# Designing a minibinder against a TraR/DksA family regulator

Target, a TraR/DksA family transcriptional regulator from Rhodanobacteraceae: MKEHPDFDKAFLATQRHRLIGMRDELLSMANFASHEQSDLQREAGGEAHDDADSAERLAIEENNEAQLSALTRRLAKIKRAIEKIDTGSYGISDRSGEPITRARLLAMPEAIYAAHEA

Starting binder, 83 residues: SKDEKIRKLRKELADLMIEAMGKENMMDNPKDSDEIKAAKKKAIDAYKKFKKIYKKDKSVKKQLKALQAVAKAYKELSKLLNQ

Here is the predicted structure of the unmutated complex.
């Protein structure tokens, strides 16, 4: 019989609050890419204003694929961790059903796998 | 293609923002302050506008601008709900 981590409501509420703050911080990164594009391409040629901006954005977007992928992956983990808190499965690995240690959850609130599984 | 992969990542991110708020948080609640009601409307409207642009318009600039609007509205709403 597997032991389920037994976290009190105060711990879960603290972790949920931390996860929300982490989520909001990550959303600031989406604004970063747009700001950089605006600075780099203020005189792009083109027939329409939107078309010139599209070429500029496409070039930067190709360089930022890894950044967007990492942001999306991290945000998905944060979302899943919050869902697990709300449904009562926080602290149980999505991969194996094994417990995720309290120490790991304190260091990485968005953890959805045990350390050896990551 | 790489362009289509990046386009889909933008949509996935917008979807994640709305999903992370949860259905109950996005529903009209009579107990919400006027500020929260306005922020919810802005977030919903920004997401709907993003979906229309995503479906109809391949312009990277328009899609990024619409995505930024979703992120900004979502961040504002999250701050109000978690004060």

The site spans two helical stretches of the target, roughly I20 to S38 and E61 to K79, where L27, L68, L71 and L75 lie among charged residues such as R23, D24 and E65. The binder engages it with helices 1 and 3.

All structures and outcomes here are computed, not measured. Each variant is made from the baseline, the best design so far, and its changes carry forward only if it is superior.

## 1. E12F+L16H

In helix 1, E12 touches target T72, while L16 rests on target T72, L75 and A76. Predicted affinity is lower, and no reliable pose emerges. Losing leucine's nonpolar packing is a plausible cause, though the changes are not separated.

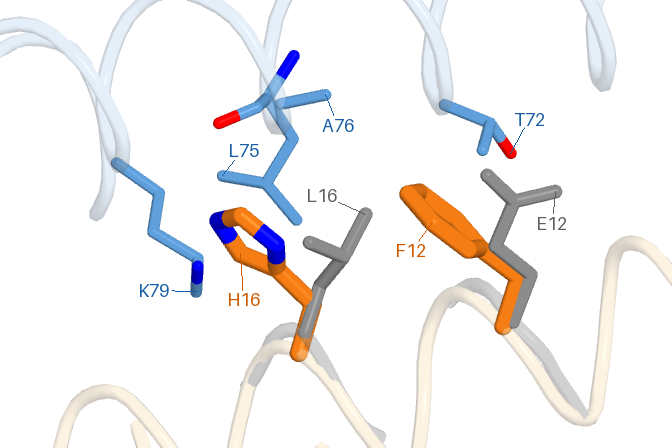
E12F+L16H overlaid on the earlier pose near target T72, L75 and A76, with old side chains gray, new ones orange and target residues blue. Here and below, any dashes link polar atoms that lie close in one sampled model; only those that persist from model to model count as bonds in the text.

## 2. N82I

N82, at the end of helix 3, lies against target I20. The variant ties with the baseline in silico. Isoleucine keeps that contact, but the pose shifts: binder K75 gains target L27 while binder L13 loses target L71, perhaps an even trade.

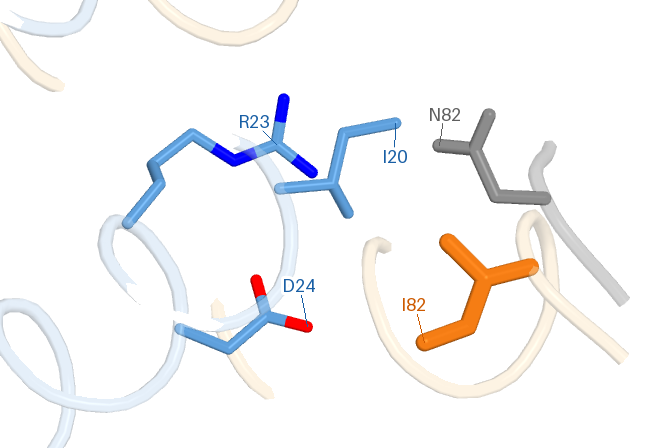
N82I beside target I20, R23 and D24.

## 3. D3E+M27K

Neither D3 in helix 1 nor M27 in a binder loop touches the target consistently. Predicted affinity is essentially unchanged. K27 stays uninvolved, and E3 approaches the like charge of target E61, possibly offsetting new packing between binder K2 and target E62.

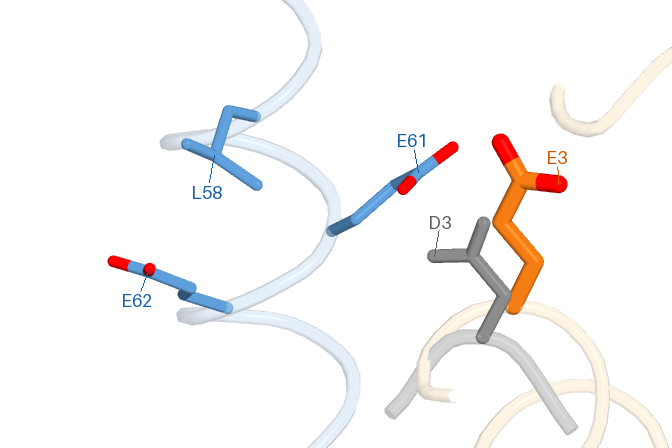
D3E near target E61 and E62.

## 4. K2N

K2, at the start of helix 1, grazes target E62 and E65. This variant underperforms in silico and cannot be placed with confidence. Even a loosely positioned positive charge may help beside these glutamates.

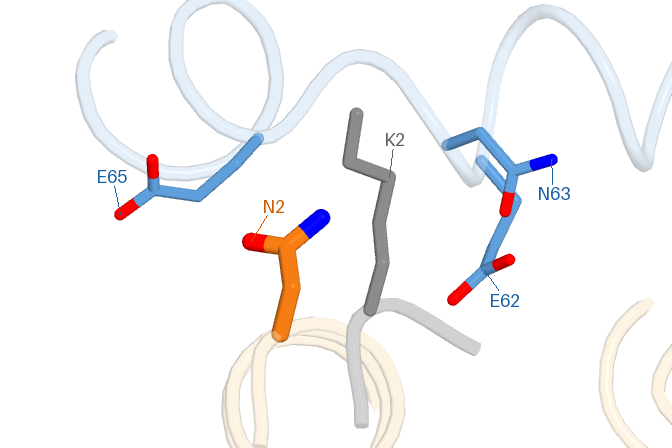
K2N with target E62, N63 and E65.

## 5. I6M

I6 in helix 1 sits against target E61 and E65. Predicted affinity is much higher, making this the new baseline. M6 keeps the E65 contact, while binder K2 forms a salt bridge to it, and binder R10 and A20 reach target L68 and L75, respectively. Removing isoleucine's branch next to the backbone may let the whole helix settle better.

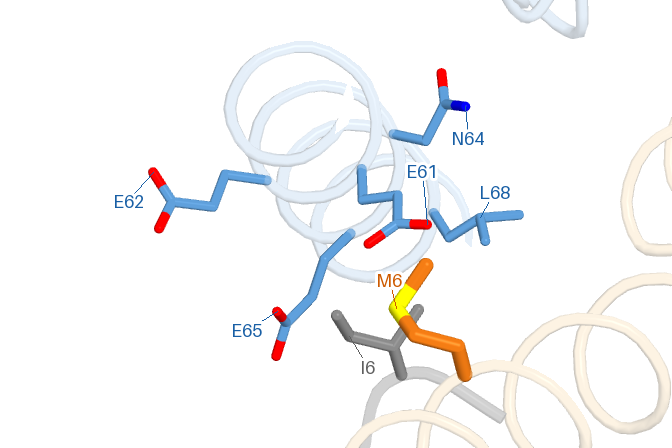
I6M among target E61, E65 and L68.

## 6. V60Y+L67V+K75S

Along helix 3, V60 has no stable partner, L67 touches target F32, and K75 lies across target L27 and S28, hydrogen bonding to the latter. By the score, the variant is far inferior. It yields no dependable pose; shortening two contacting side chains probably weakens this helix's support.

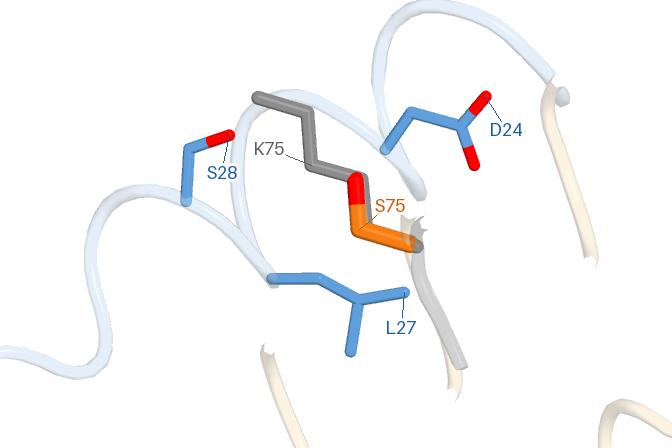
K75S overlaid on the earlier pose near target D24, L27 and S28.

## 7. M6L+M27E+K75L

Binder M6 contacts target E65, M27 has no lasting contact, and K75 meets target L27 and S28. The combination outperforms the baseline in silico and replaces it. L6 retains target E65, and E27 stays uninvolved. Binder L75 gives up the hydrogen bond but covers target D24, L27 and S28, while binder Q68 hydrogen bonds to the backbone of target F32. Broader nonpolar packing may help, though no change is isolated.

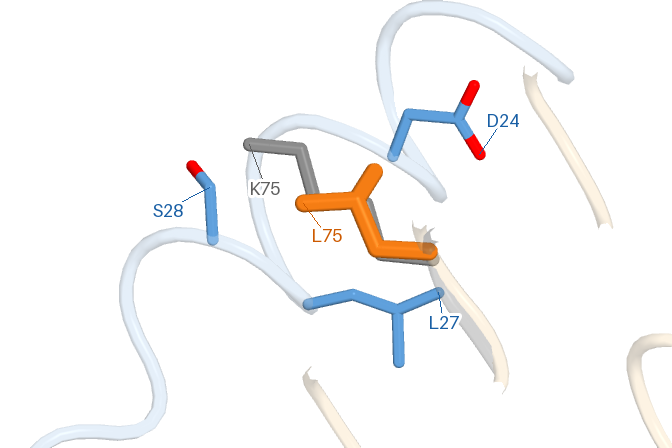
K75L against target D24, L27 and S28.

## 8. L9G+M21Y

In helix 1, L9 leans on target L68 and M21 brushes target R23. Predicted affinity is much lower. Y21 reaches target R23 and L27, but G9 only skims target T72, the pose moves, and binder L13 loses target L71. Glycine removes packing and tends to destabilize helices, which may outweigh the tyrosine's contacts.

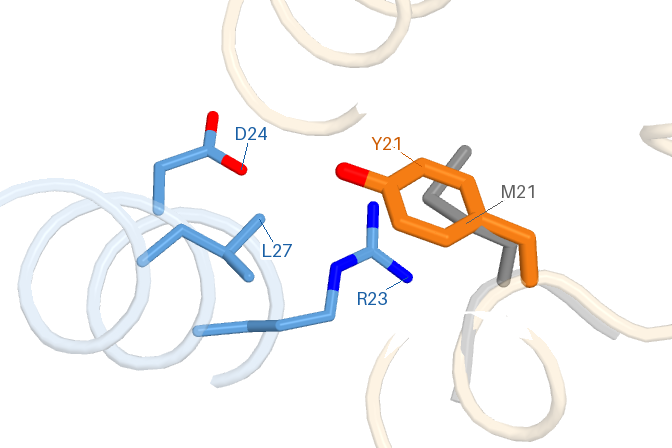
M21Y beside target R23, D24 and L27.

## 9. L6V+L16Q+K79L

L6 touches target E65, and L16 spans target T72, L75, A76 and K79; the binder's own K79 has no regular partner. The result is far inferior by the score. V6 keeps its contact, but Q16 hardly reaches its patch, and binder K2 and A20 lose interactions. Polarity at 16 and renewed branching near the backbone at 6 could both loosen helix 1.

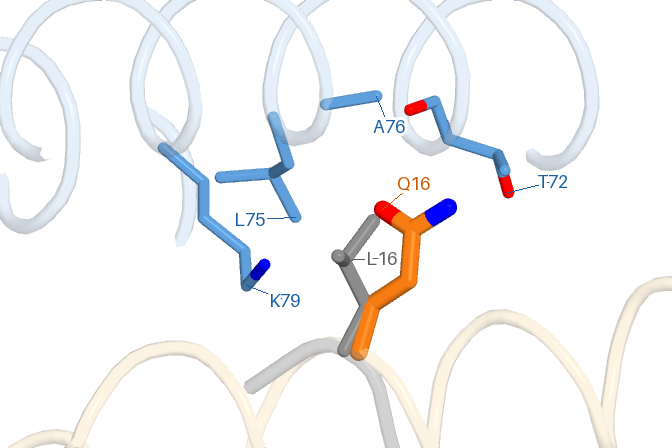
L16Q facing target T72, L75, A76 and K79.

## 10. L6Y+S78Y

L6 rests on target E65, while S78 in helix 3 hydrogen bonds to target R23 and D24. The pair underperforms badly in silico, with no convincing pose. Either ring may be too large for the available space.

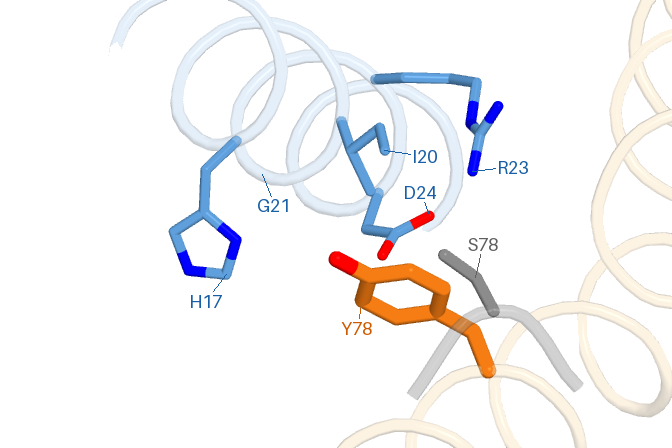
S78Y near target I20, R23 and D24.

## 11. L6K+L64I+L75K

Binder L6 contacts target E65, L64 contacts target F32, and binder L75 covers target D24, L27 and S28. Predicted affinity falls far lower. In a shifted pose, K6 adds target L68 and I64 holds F32, but K75 retains only target S28, and binder L16 loses target T72 and A76. Swapping two leucines for charged residues may disturb the seating of both helices.

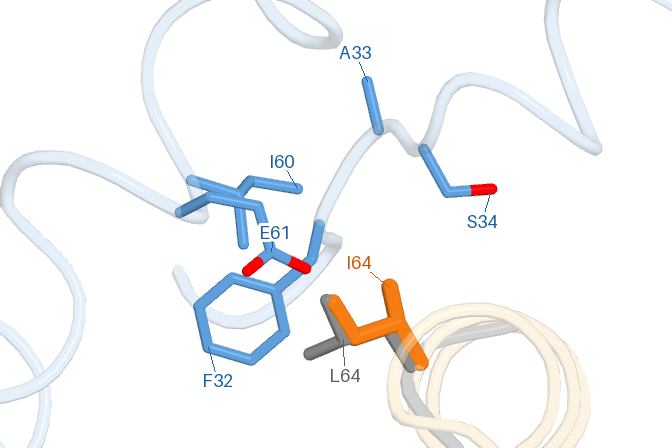
L64I near target F32 and S34, with the old binder overlaid on the new pose.

## 12. S78H

Binder S78, the hydrogen bonding partner of target R23 and D24, now changes alone. The variant is far inferior by the score, and its placement is uncertain. Histidine can also hydrogen bond, so size is the likelier problem, consistent with the tyrosine variant.

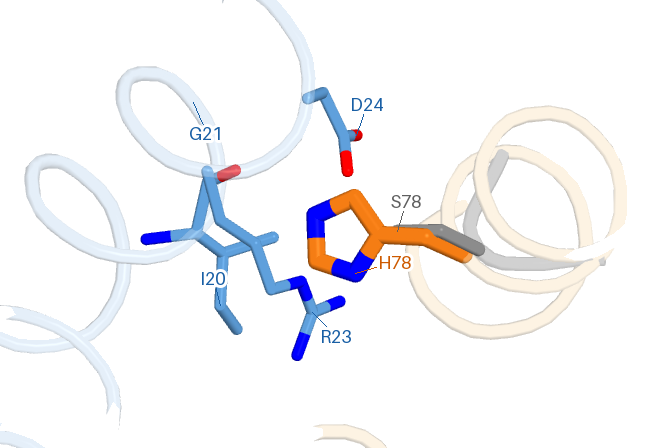
S78H overlaid on the earlier pose beside target R23 and D24.

## 13. L16E+M21E

L16 occupies the patch around target L75 and A76, and M21 lightly touches target R23. This variant underperforms in silico. That is despite a salt bridge from E21 to target R23 and a hydrogen bond from E16 to the backbone of target A76. Binder A20 loses target L75, and partly burying a charge at 16 may cost more than the new bonds return.

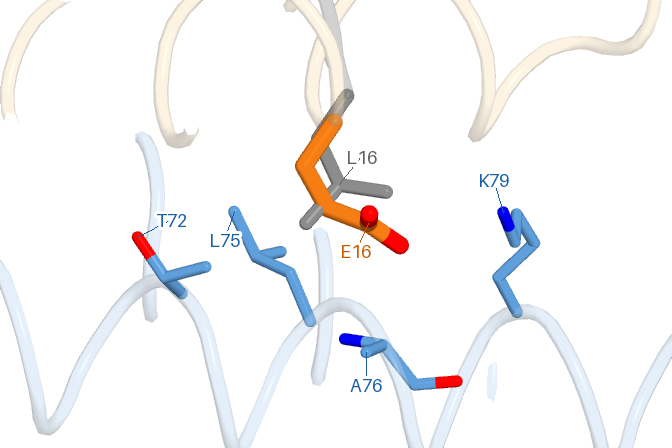
L16E against target T72, L75 and A76.

## 14. L64V+A71W

On helix 3, L64 meets target F32, and A71 just reaches target L27 and A30. Predicted affinity is much lower. W71 spreads over target A30, N31 and F32, but the binder shifts, V64 moves to target E62, and binder K2 loses its salt bridge. The bulky indole may push the binder out of register.

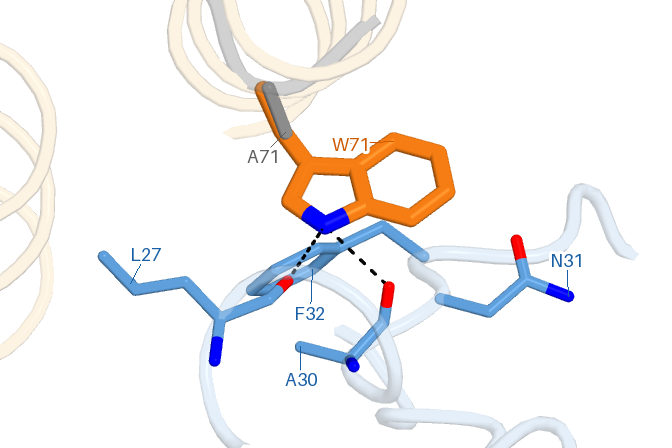
A71W near target L27, A30, N31 and F32, with the old binder overlaid on the new pose.

## 15. L13H+M21R+S59N

L13 in helix 1 contacts target L71, M21 grazes target R23, and binder loop residue S59 has no consistent partner. In silico, the trio underperforms by a wide margin and gives no trustworthy pose. Histidine in a nonpolar patch and arginine near another arginine are both plausible liabilities.

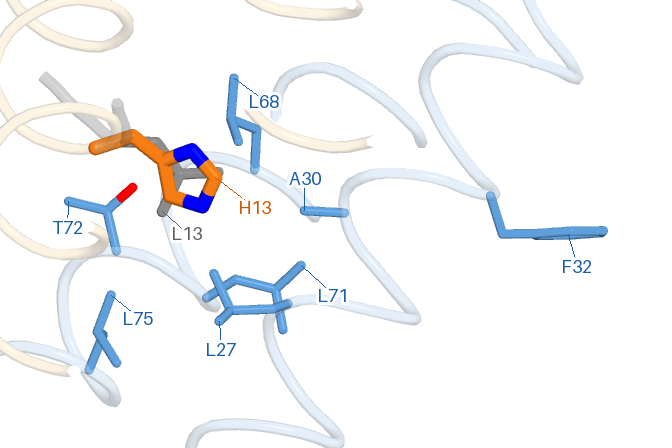
L13H among target L27, L68, L71 and L75.

## 16. I18F+Y74L

I18 in helix 1 makes no sustained contact, and Y74 in helix 3 skims target L27. Predicted affinity is higher, so both changes join the baseline. F18 stays off the target, while L74 sits against target L27. Binder M17 gains target L75 and V60 gains target Q41, although packing on target F32 is lost. Leucine may fit better than tyrosine, but an indirect contribution from F18 remains possible.

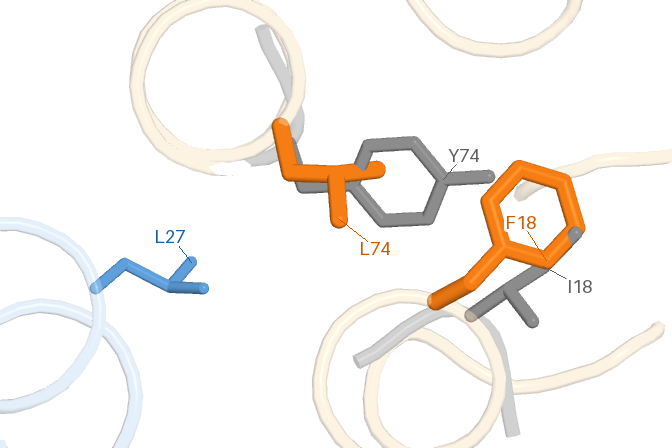
I18F+Y74L with target L27.

## 17. L9R

Binder L9 now lies against target E65 and L68. By the score, the variant is level with the baseline, which stays. R9 forms a salt bridge to target E65 and a hydrogen bond to target S69, apparently compensating for lost leucine packing.

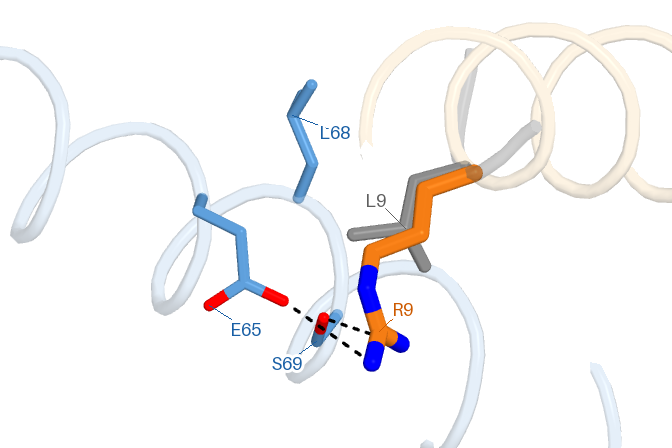
L9R beside target E65, L68 and S69.

## 18. R10A+A20G+L75F

R10 brushes target L68, A20 nestles among target R23, L75 and K79, and binder L75 covers target D24, L27 and S28. The variant is inferior by the score. A10 has no stable contact, G20 keeps only its backbone hydrogen bond to target R23, and F75 loses target S28. These packing losses probably add up.

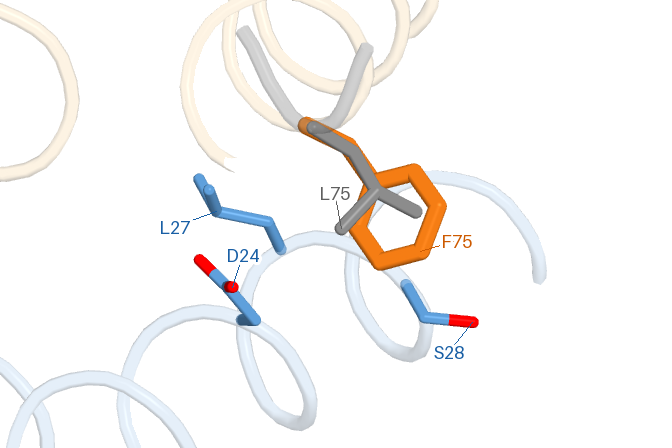
L75F against target D24, L27 and S28.

## The final design and what the target wants

The best design is variant 16, carrying I6L+I18F+M27E+Y74L+K75L, with a confidently modelled interface and much higher predicted affinity than the start.

Final sequence: SKDEKLRKLRKELADLMFEAMGKENMEDNPKDSDEIKAAKKKAIDAYKKFKKIYKKDKSVKKQLKALQAVAKALLELSKLLNQ

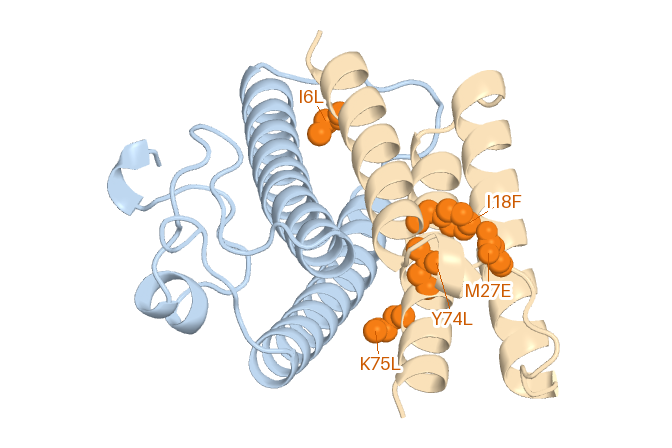
The final complex, with the target pale blue, the binder pale orange and side chains that differ from the start as orange spheres.

The predictions favor an aliphatic core, with binder L13, L16, M17, L74 and L75 covering the surface around target L27, L71 and L75. Near the target's glutamates, they favor lysine at binder position 2 and methionine or leucine at 6, while 9 accepts leucine or arginine. Binder V60, L64, L67 and Q68 extend the interface along target N31 to Q41.

Small residues appear best at binder A20, A71 and S78, with serine supplying hydrogen bonds to target R23 and D24. The predictions argue against rings at 71 and 78, polar residues at 13 and 16, and glycine in helix 1, though much of that evidence comes from combined changes. They favor keeping both helices seated over adding contacts at any one spot.